# Fitting a minibinder to a helical face of an ArsR family regulator

How does a small protein hold on to a surface that is partly oily and partly charged? Nonpolar side chains favor burial, while charged ones need water or a partner, and this site puts both kinds close together. Our target is an ArsR family transcriptional regulator from Nocardia, possibly a single domain of it.

Here is the target: MPELSELLASLPRLKLVAFLEGCGEAEFGVIARLCELNKSTMSKAMTVLEDAGYVSVRKGYAGRRPKTWLALTDSGRRAYREHLAALTALTQSAQQNFAQMQPTPDGT

And here is our starting minibinder, 89 residues long: MTLLERVRELAKRGKGSREEVIEAYKILAKYFKARAKDKRYSKKKRKIYKKMRNFAVSSRKEFEKGGDIEEFVFSYRLLQGMSLVARLL

Folding the sequences together gives this model.
Amino acid sequence: MPELSELLASLPRLKLVAFLEGCGEAEFGVIARLCELNKSTMSKAMTVLEDAGYVSVRKGYAGRRPKTWLALTDSGRRAYREHLAALTALTQSAQQNFAQMQPTPDGT
Amino acid sequence: MTLLERVRELAKRGKGSREEVIEAYKILAKYFKARAKDKRYSKKKRKIYKKMRNFAVSSRKEFEKGGDIEEFVFSYRLLQGMSLVARLL
Repeated sequence: MPELSELLASLPRLKLVAFLEGCGEAEFGVIARLCELNKSTMSKAMTVLEDAGYVSVRKGYAGRRPKTWLALTDSGRRAYREHLAALTALTQSAQQNFAQMQPTPDGT
Repeated sequence: MTLLERVRELAKRGKGSREEVIEAYKILAKYFKARAKDKRYSKKKRKIYKKMRNFAVSSRKEFEKGGDIEEFVFSYRLLQGMSLVARLL
């Protein structure tokens, strides 16, 4: 039975995980800009998700400039999908007035 | 095959002509422009679709300067991420 994740109830964490579910891997600054998360909020979300094993963090350099890359782990992908399934089940219980929340690949 | 299915297949294949990549970006930009103007979506959702359209336009222009198809594949994956975020809003 799918259950809501307390960790993913946070919108910044859910946005970060949803973004990575769609793209796989991306650089910290790219994620922050495209998801409209400030660096402080992004950094806190990243730390929580890494500690939970949902996101892997890889550090490197572009020249002398440090870069941080985030990727969604298999565990994080499963947690994200379970969370969305639980939200869908909850909205169906509440009389189907609410649009379903599912991952949608672009295009049809 | 729809226009979007052609773009998806190009990204999945990871090989194609420069003309195909440029056309794929134009298809994506047109698609997201239409969604950014669709008032059935919330203001927040339309804002992210506008950002996605602008991203597709900027990415095409950079590609025209000498990019390769790996850049397109990466840009396409970022747009997939933004699409899932848009569904949350």

Every structure you will meet is computed, and every verdict on binding comes from a prediction about the interface, with nothing measured.

At the outset, the binder's helix 4 lies across target Leu14, Lys15, Ala18, Phe19, Gly22 and their neighbors, while helix 3 reaches target Leu34 and Glu36. A script chooses the substitutions, always in the binder, and we compare each variant with the baseline, the best design so far.

## Along helix 4

We begin with Arg77→Lys. The arginine rests against target Cys23 and hydrogen-bonds to its backbone. Once this substitution is made, the binder is predicted to grip about as tightly as the baseline does. Lysine keeps the packing but loses the hydrogen bond, which suggests that bond contributes little. We keep arginine.

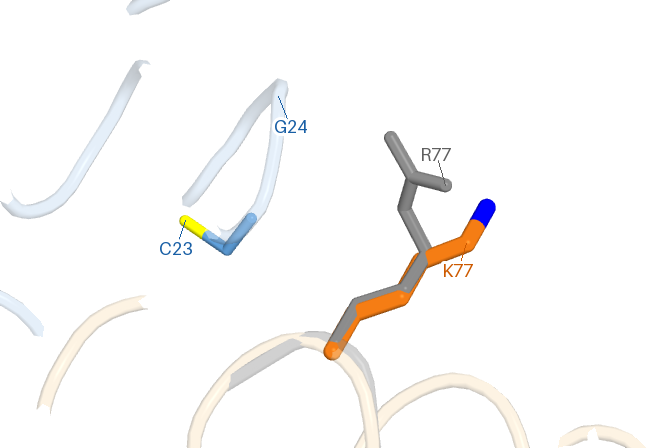
Arg77→Lys beside target Cys23 and Gly24, with the old side chain gray, the new one orange and target residues blue. In every panel, a dashed line is a polar contact in that particular model; only those that persist from model to model count as bonds in the text.

Next door is Tyr76→Asn, at a residue with no steady target contact. The predicted outcome for engagement is a loss, and the variant has no reliable docked arrangement. Contacts don't explain this; perhaps the ring supports the binder's own fold, or asparagine suits the helix poorly. Tyrosine stays.

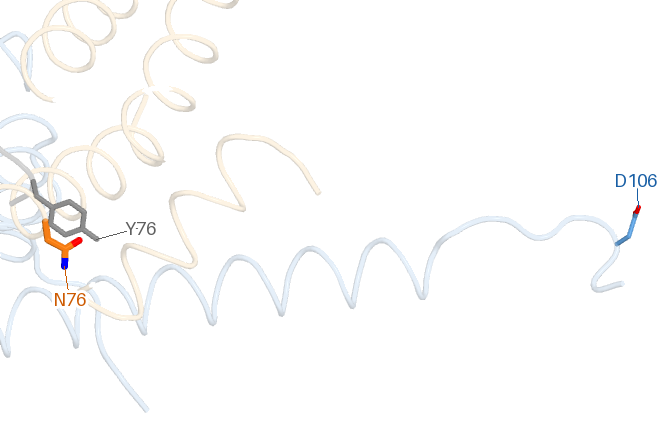
Tyr76→Asn, shown with target Asp106.

Now take Val85→Tyr, where the valine sits against target Lys15 and Phe19. When tyrosine is introduced, predicted binding weakens, and the binder cannot be placed with confidence. A large ring may simply exceed the room available.

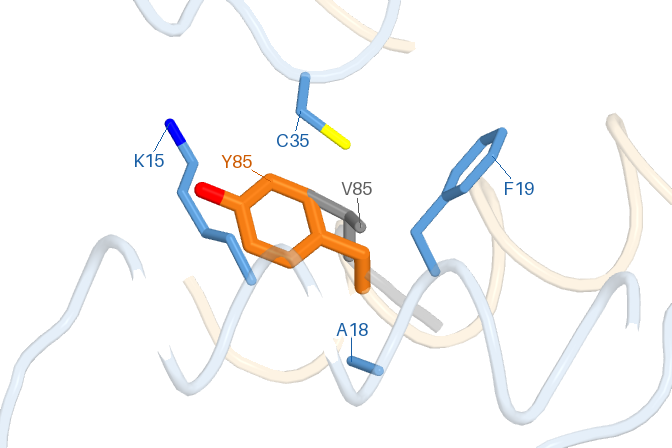
Val85→Tyr laid onto the baseline's pose, with target Lys15, Ala18, Phe19 and Cys35.

What about Val85→Met, against the same target residues? The modelled grip is looser than the baseline's, again without a trustworthy pose. Methionine is nonpolar and flexible, but longer, so both results suggest a space suited to something compact. We retain valine.

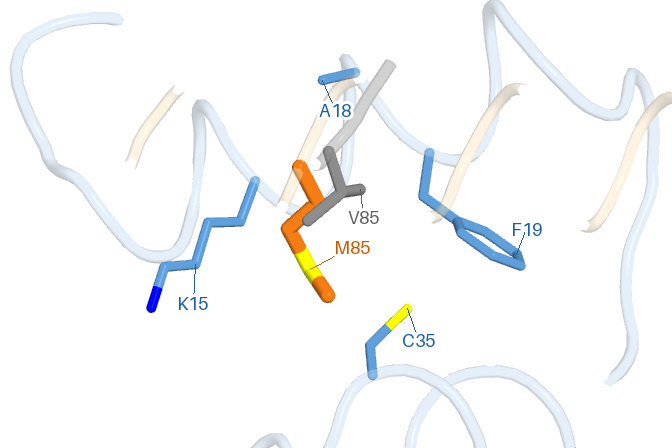
Val85→Met among target Lys15, Ala18, Phe19 and Cys35.

## The acidic edge and the nonpolar patch

This variant combines Lys47→Arg in helix 3 with Glu70→Lys in helix 4. Lys47 forms a salt bridge with target Glu36, while Glu70 makes no lasting contact. The computed outcome is an improvement, and both substitutions enter the baseline. Arg47 keeps the bridge and also packs against Glu36; Lys70 remains out of contact. Arginine's broad charged group may help, as may the more positive overall charge, but we cannot divide the credit.

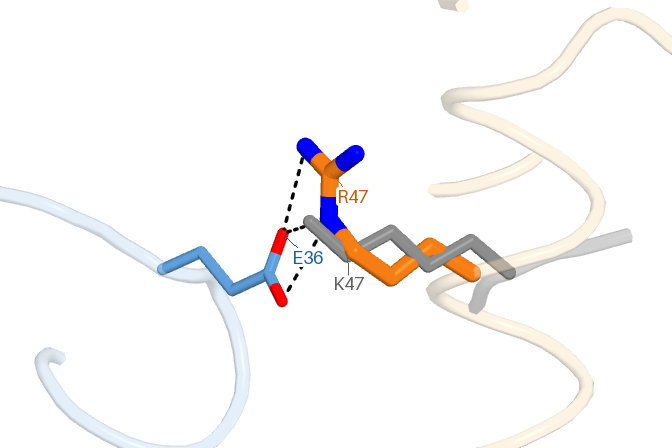
Lys47→Arg next to target Glu36.

Near the tip of helix 4, Leu88→Ala shortens a side chain that leans on target Leu14 and Lys15. Predicted binding is greatly weakened, and no convincing pose emerges. Alanine probably cannot reach far enough to cover the target's leucine and the hydrocarbon stem of its lysine. Leu88 remains.

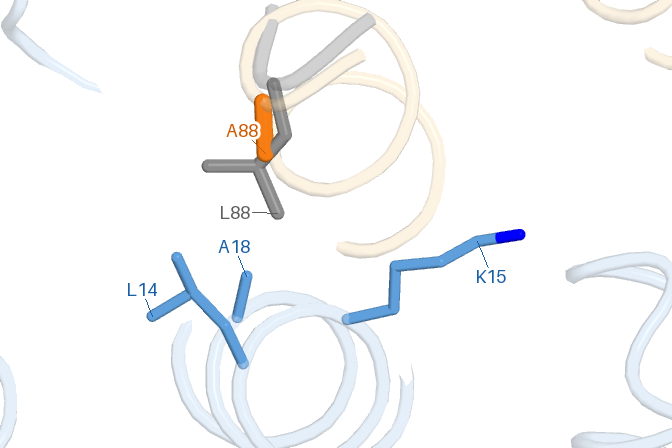
Leu88→Ala laid onto the baseline's pose, near target Leu14, Lys15 and Ala18.

One turn back comes Leu84→His. This binder leucine touches target Ala18, Glu21 and Pro103. With the substitution made, the binder is expected to grip more tightly, so we carry histidine forward. It lies against target Ala18 and Gly22, while binder Leu78 loses a contact with target Cys23. A modest, polar ring may suit this spot beside an acidic residue, though the contacts offer no clear explanation.

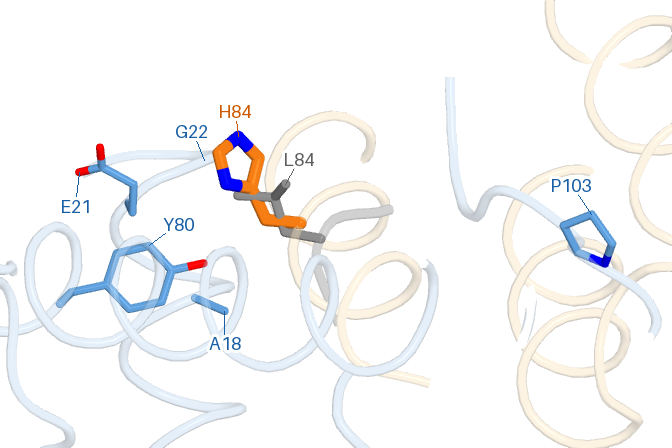
Leu84→His with target Ala18, Glu21, Gly22, Tyr80 and Pro103.

Back in helix 3, we try Lys51→Arg. The lysine bridges to target Glu36 and hydrogen-bonds to the backbone of target Arg33. Predicted engagement shows no real change. Arginine preserves both interactions and adds packing on Glu36, so either positive side chain seems adequate. The baseline keeps lysine.

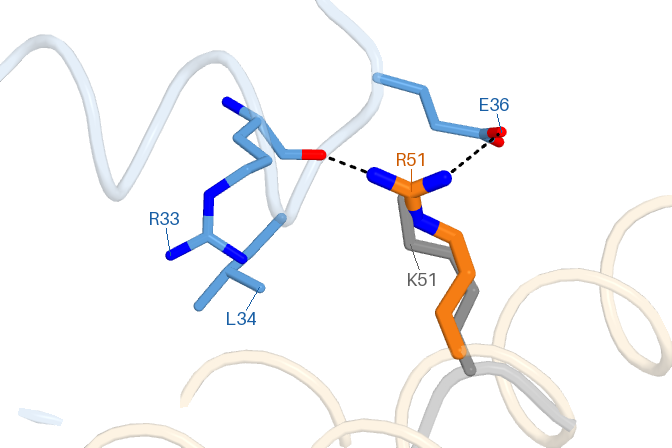
Lys51→Arg beside target Arg33, Leu34 and Glu36.

## Facing target Ala18 through Gly22

Here Met82→Phe and His84→Arg arrive together. The methionine nestles against target Phe19 and Leu34, and the histidine against Ala18 and Gly22. When the pair is introduced, modelled binding is much weaker, with no dependable placement. Both replacements are larger, so crowding is plausible, but this variant cannot tell us which is responsible. Neither is kept.

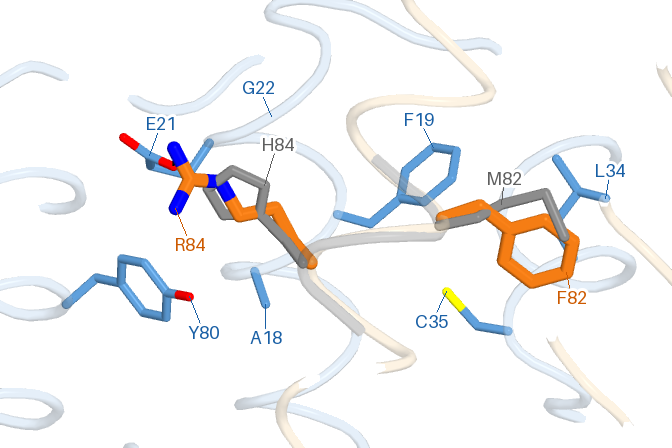
His84→Arg and Met82→Phe, with target Ala18, Phe19, Glu21, Gly22, Leu34, Cys35 and Tyr80.

Now consider His84→Trp alone, at that same contact with target Ala18 and Gly22. The predicted grip is far looser than the baseline's, and the pose becomes uncertain. Those small target residues let a helix approach closely, and a rigid double ring may prevent that approach. Histidine stays.

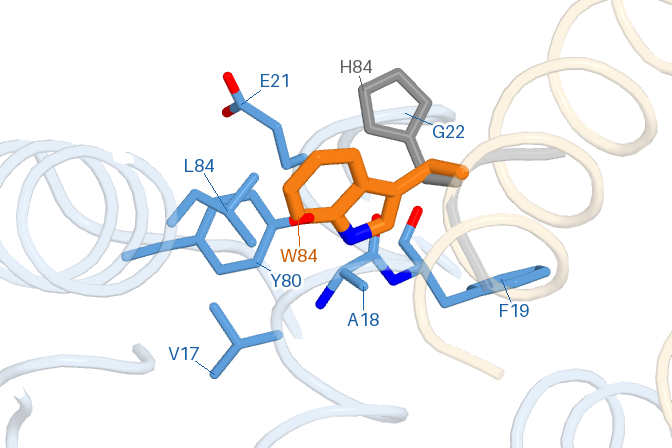
His84→Trp laid onto the baseline's pose, near target Ala18, Glu21, Gly22 and Tyr80.

Gly81→Arg changes a residue that only grazes target Ala18, Phe19, Gly22 and Cys23. The computed outcome is a large loss, leaving no credible docking. Light contact need not mean spare room: glycine probably lets the helices meet where a long side chain would collide. We keep it.

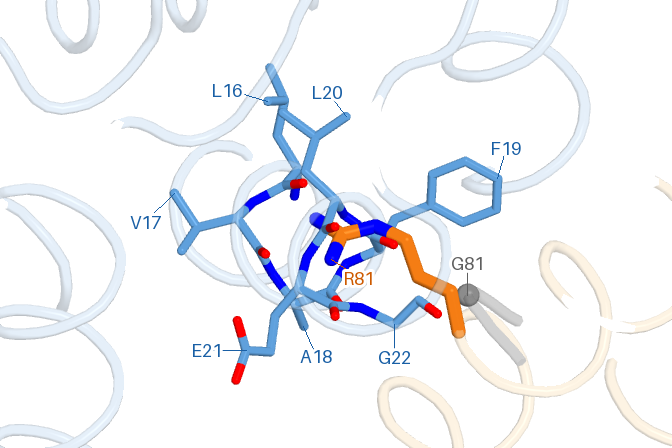
Gly81→Arg laid onto the baseline's pose, against the target stretch from Leu16 to Gly22.

We return to the histidine over target Ala18 and Gly22 with His84→Lys. Predicted binding is left essentially unchanged. Lysine holds the same packing and adds a salt bridge to target Glu21, whose benefit may be offset by shedding water and immobilizing a flexible chain. The position evidently accepts a slender charged residue, but histidine remains in the baseline.

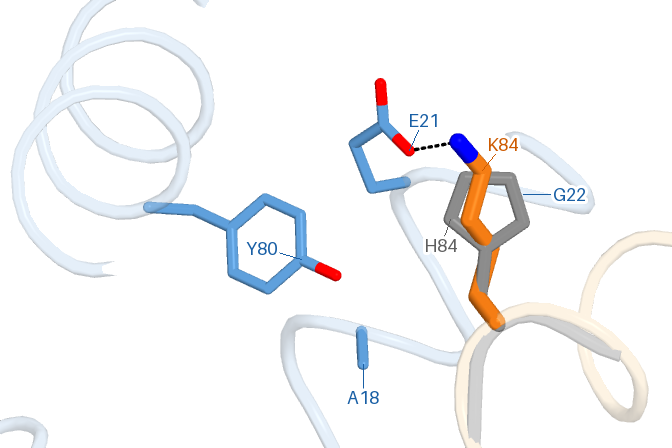
His84→Lys with target Ala18, Glu21, Gly22 and Tyr80.

## Around the contact face

Ser59→Lys alters a helix 3 residue that has no steady contact with the target. Once it is made, the binder is predicted to grip far more tightly, and this becomes the baseline. Lysine makes no steady contact either, so direct interactions don't explain the gain. It favors helices more than serine does and adds positive charge; either might matter.

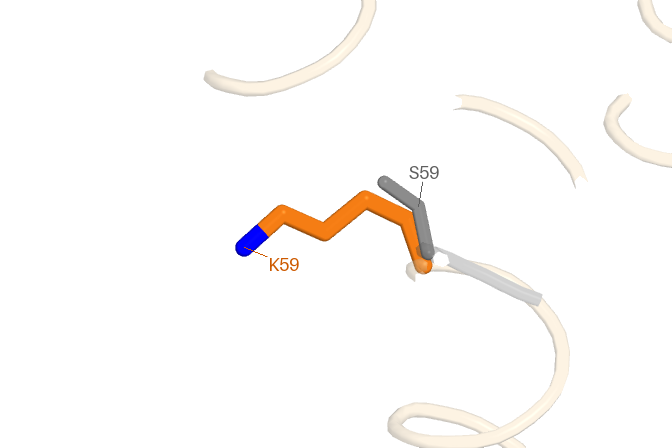
Ser59→Lys, with no target residue close enough to draw.

Next we pair Gln80→Leu with Leu88→Glu. The glutamine touches target Gly22, and the leucine covers target Leu14, Lys15 and Ala18. The predicted outcome is a large loss, so we discard both. The pose shifts: Leu80 only brushes Gly22, and Glu88 now meets the target's Leu84. Binder His84 gains packing on target Glu21 and a hydrogen bond to target Tyr80, binder Leu78 trades target Leu34 for Phe19, and binder Val85 leaves Lys15. Putting charge on a nonpolar patch is a plausible cause, consistent with the alanine result at 88, but neither substitution is isolated here.

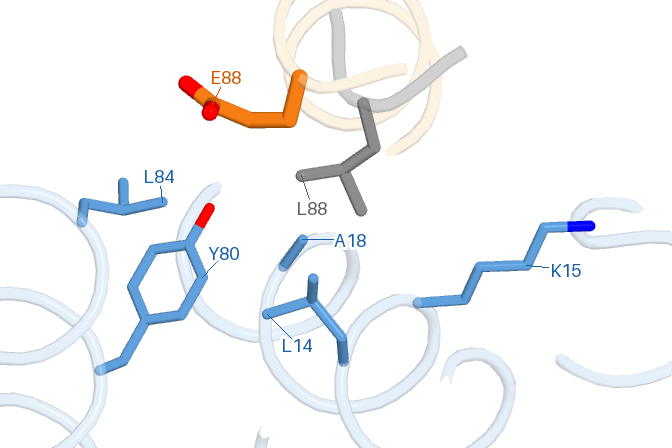
Leu88→Glu with target Leu14, Lys15, Ala18, Tyr80 and Leu84.

Phe74→Gln replaces a helix 4 ring that makes no persistent target contact. When it is introduced, computed binding improves, and we adopt it. Glutamine also stays out of contact, but nearby binder Leu78 now packs against target Phe19. Removing the ring may let the helix settle differently, although that link is only an inference.

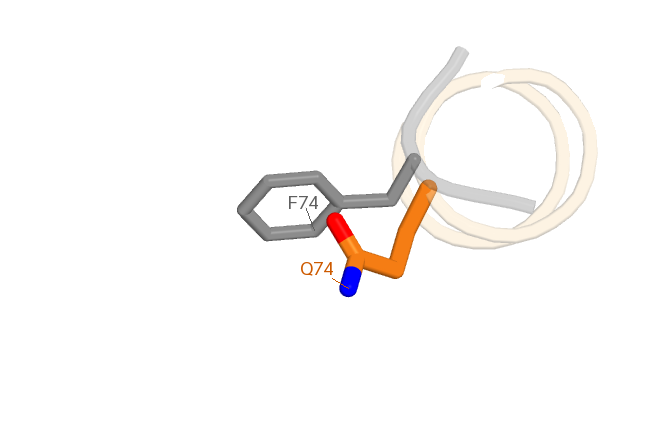
Phe74→Gln, with no target residue near enough to show.

## Over target Phe19, Val30 and Leu34

Now we have Met82→Phe by itself, replacing the methionine that lies against target Phe19 and Leu34. The modelled grip is far looser than the baseline's. Phenylalanine keeps Leu34 but loses Phe19. Elsewhere, binder Lys51, Arg77 and Val85 lose their packing on target Leu34, Cys23 and Lys15, respectively, although Val85 picks up target Ala18 and His84 hydrogen-bonds to target Tyr80. A rigid ring apparently cannot fit as methionine does. This could account for the earlier pairing with Arg84, leaving that arginine's own effect unknown. Methionine stays.

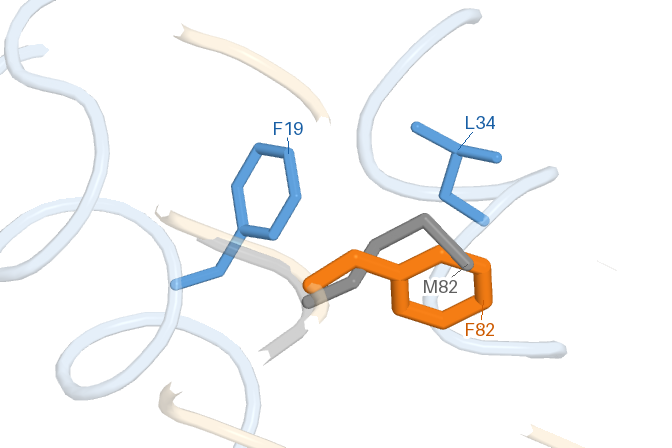
Met82→Phe beside target Phe19 and Leu34.

Leu78→Asp puts a charge where leucine touches target Phe19 and Val30. The predicted outcome for engagement is essentially no change. Aspartate retains only Val30, and binder Arg77, Val85 and Leu88 lose packing on target Cys23, Lys15 and Ala18, respectively. Meanwhile, binder Phe55 reaches target Val30 and Arg33, and Gln74 hydrogen-bonds to the backbone of target Glu25. These gains may balance the losses. We keep leucine.

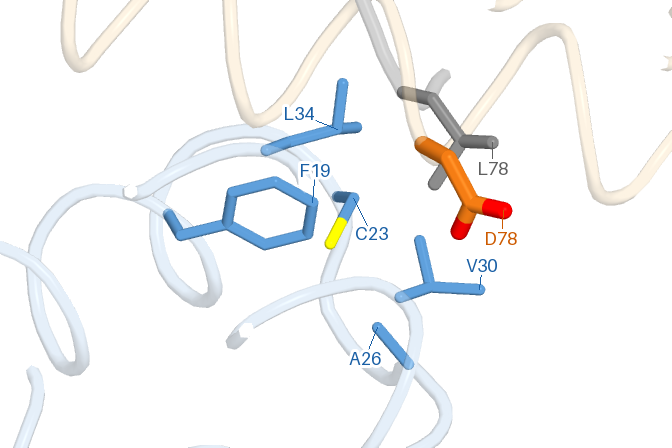
Leu78→Asp with target Phe19, Cys23, Ala26, Val30 and Leu34.

## What this surface asks of a binder

The best design overall carries Lys47→Arg, Ser59→Lys, Glu70→Lys, Phe74→Gln and Leu84→His. Its modelled interface is confident, and it is predicted to bind far better than the starting design.

Here is its sequence: MTLLERVRELAKRGKGSREEVIEAYKILAKYFKARAKDKRYSKKKRRIYKKMRNFAVSKRKEFEKGGDIKEFVQSYRLLQGMSHVARLL

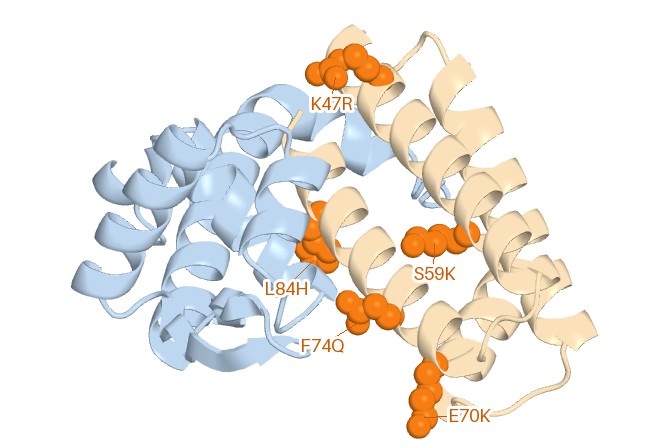
The whole final complex, with the target pale blue, the binder pale orange and side chains that differ from the start as orange spheres.

The predictions favor a closely fitted helix 4. On the binder, that means flexible Met82 against target Phe19 and Leu34, compact Val85 against Lys15 and Phe19, and full-length, nonpolar Leu88 over Leu14, Lys15 and Ala18. They favor glycine at 81, where the helices come close, and histidine or lysine at 84, beside target Glu21. Binder Leu78 and Arg77 also contact the target, but tolerate aspartate and lysine, respectively.

At the acidic edge, they favor a positive residue at binder position 51 facing target Glu36. Arg47 entered alongside Lys70, and its salt bridge is absent from the final model, so its role is less certain. Away from direct contact, the predictions prefer Lys59, Gln74 and the original Tyr76.

What they discourage is added bulk at binder positions 81, 82 and 85, tryptophan at 84, and a shortened or, less certainly, acidic residue at 88.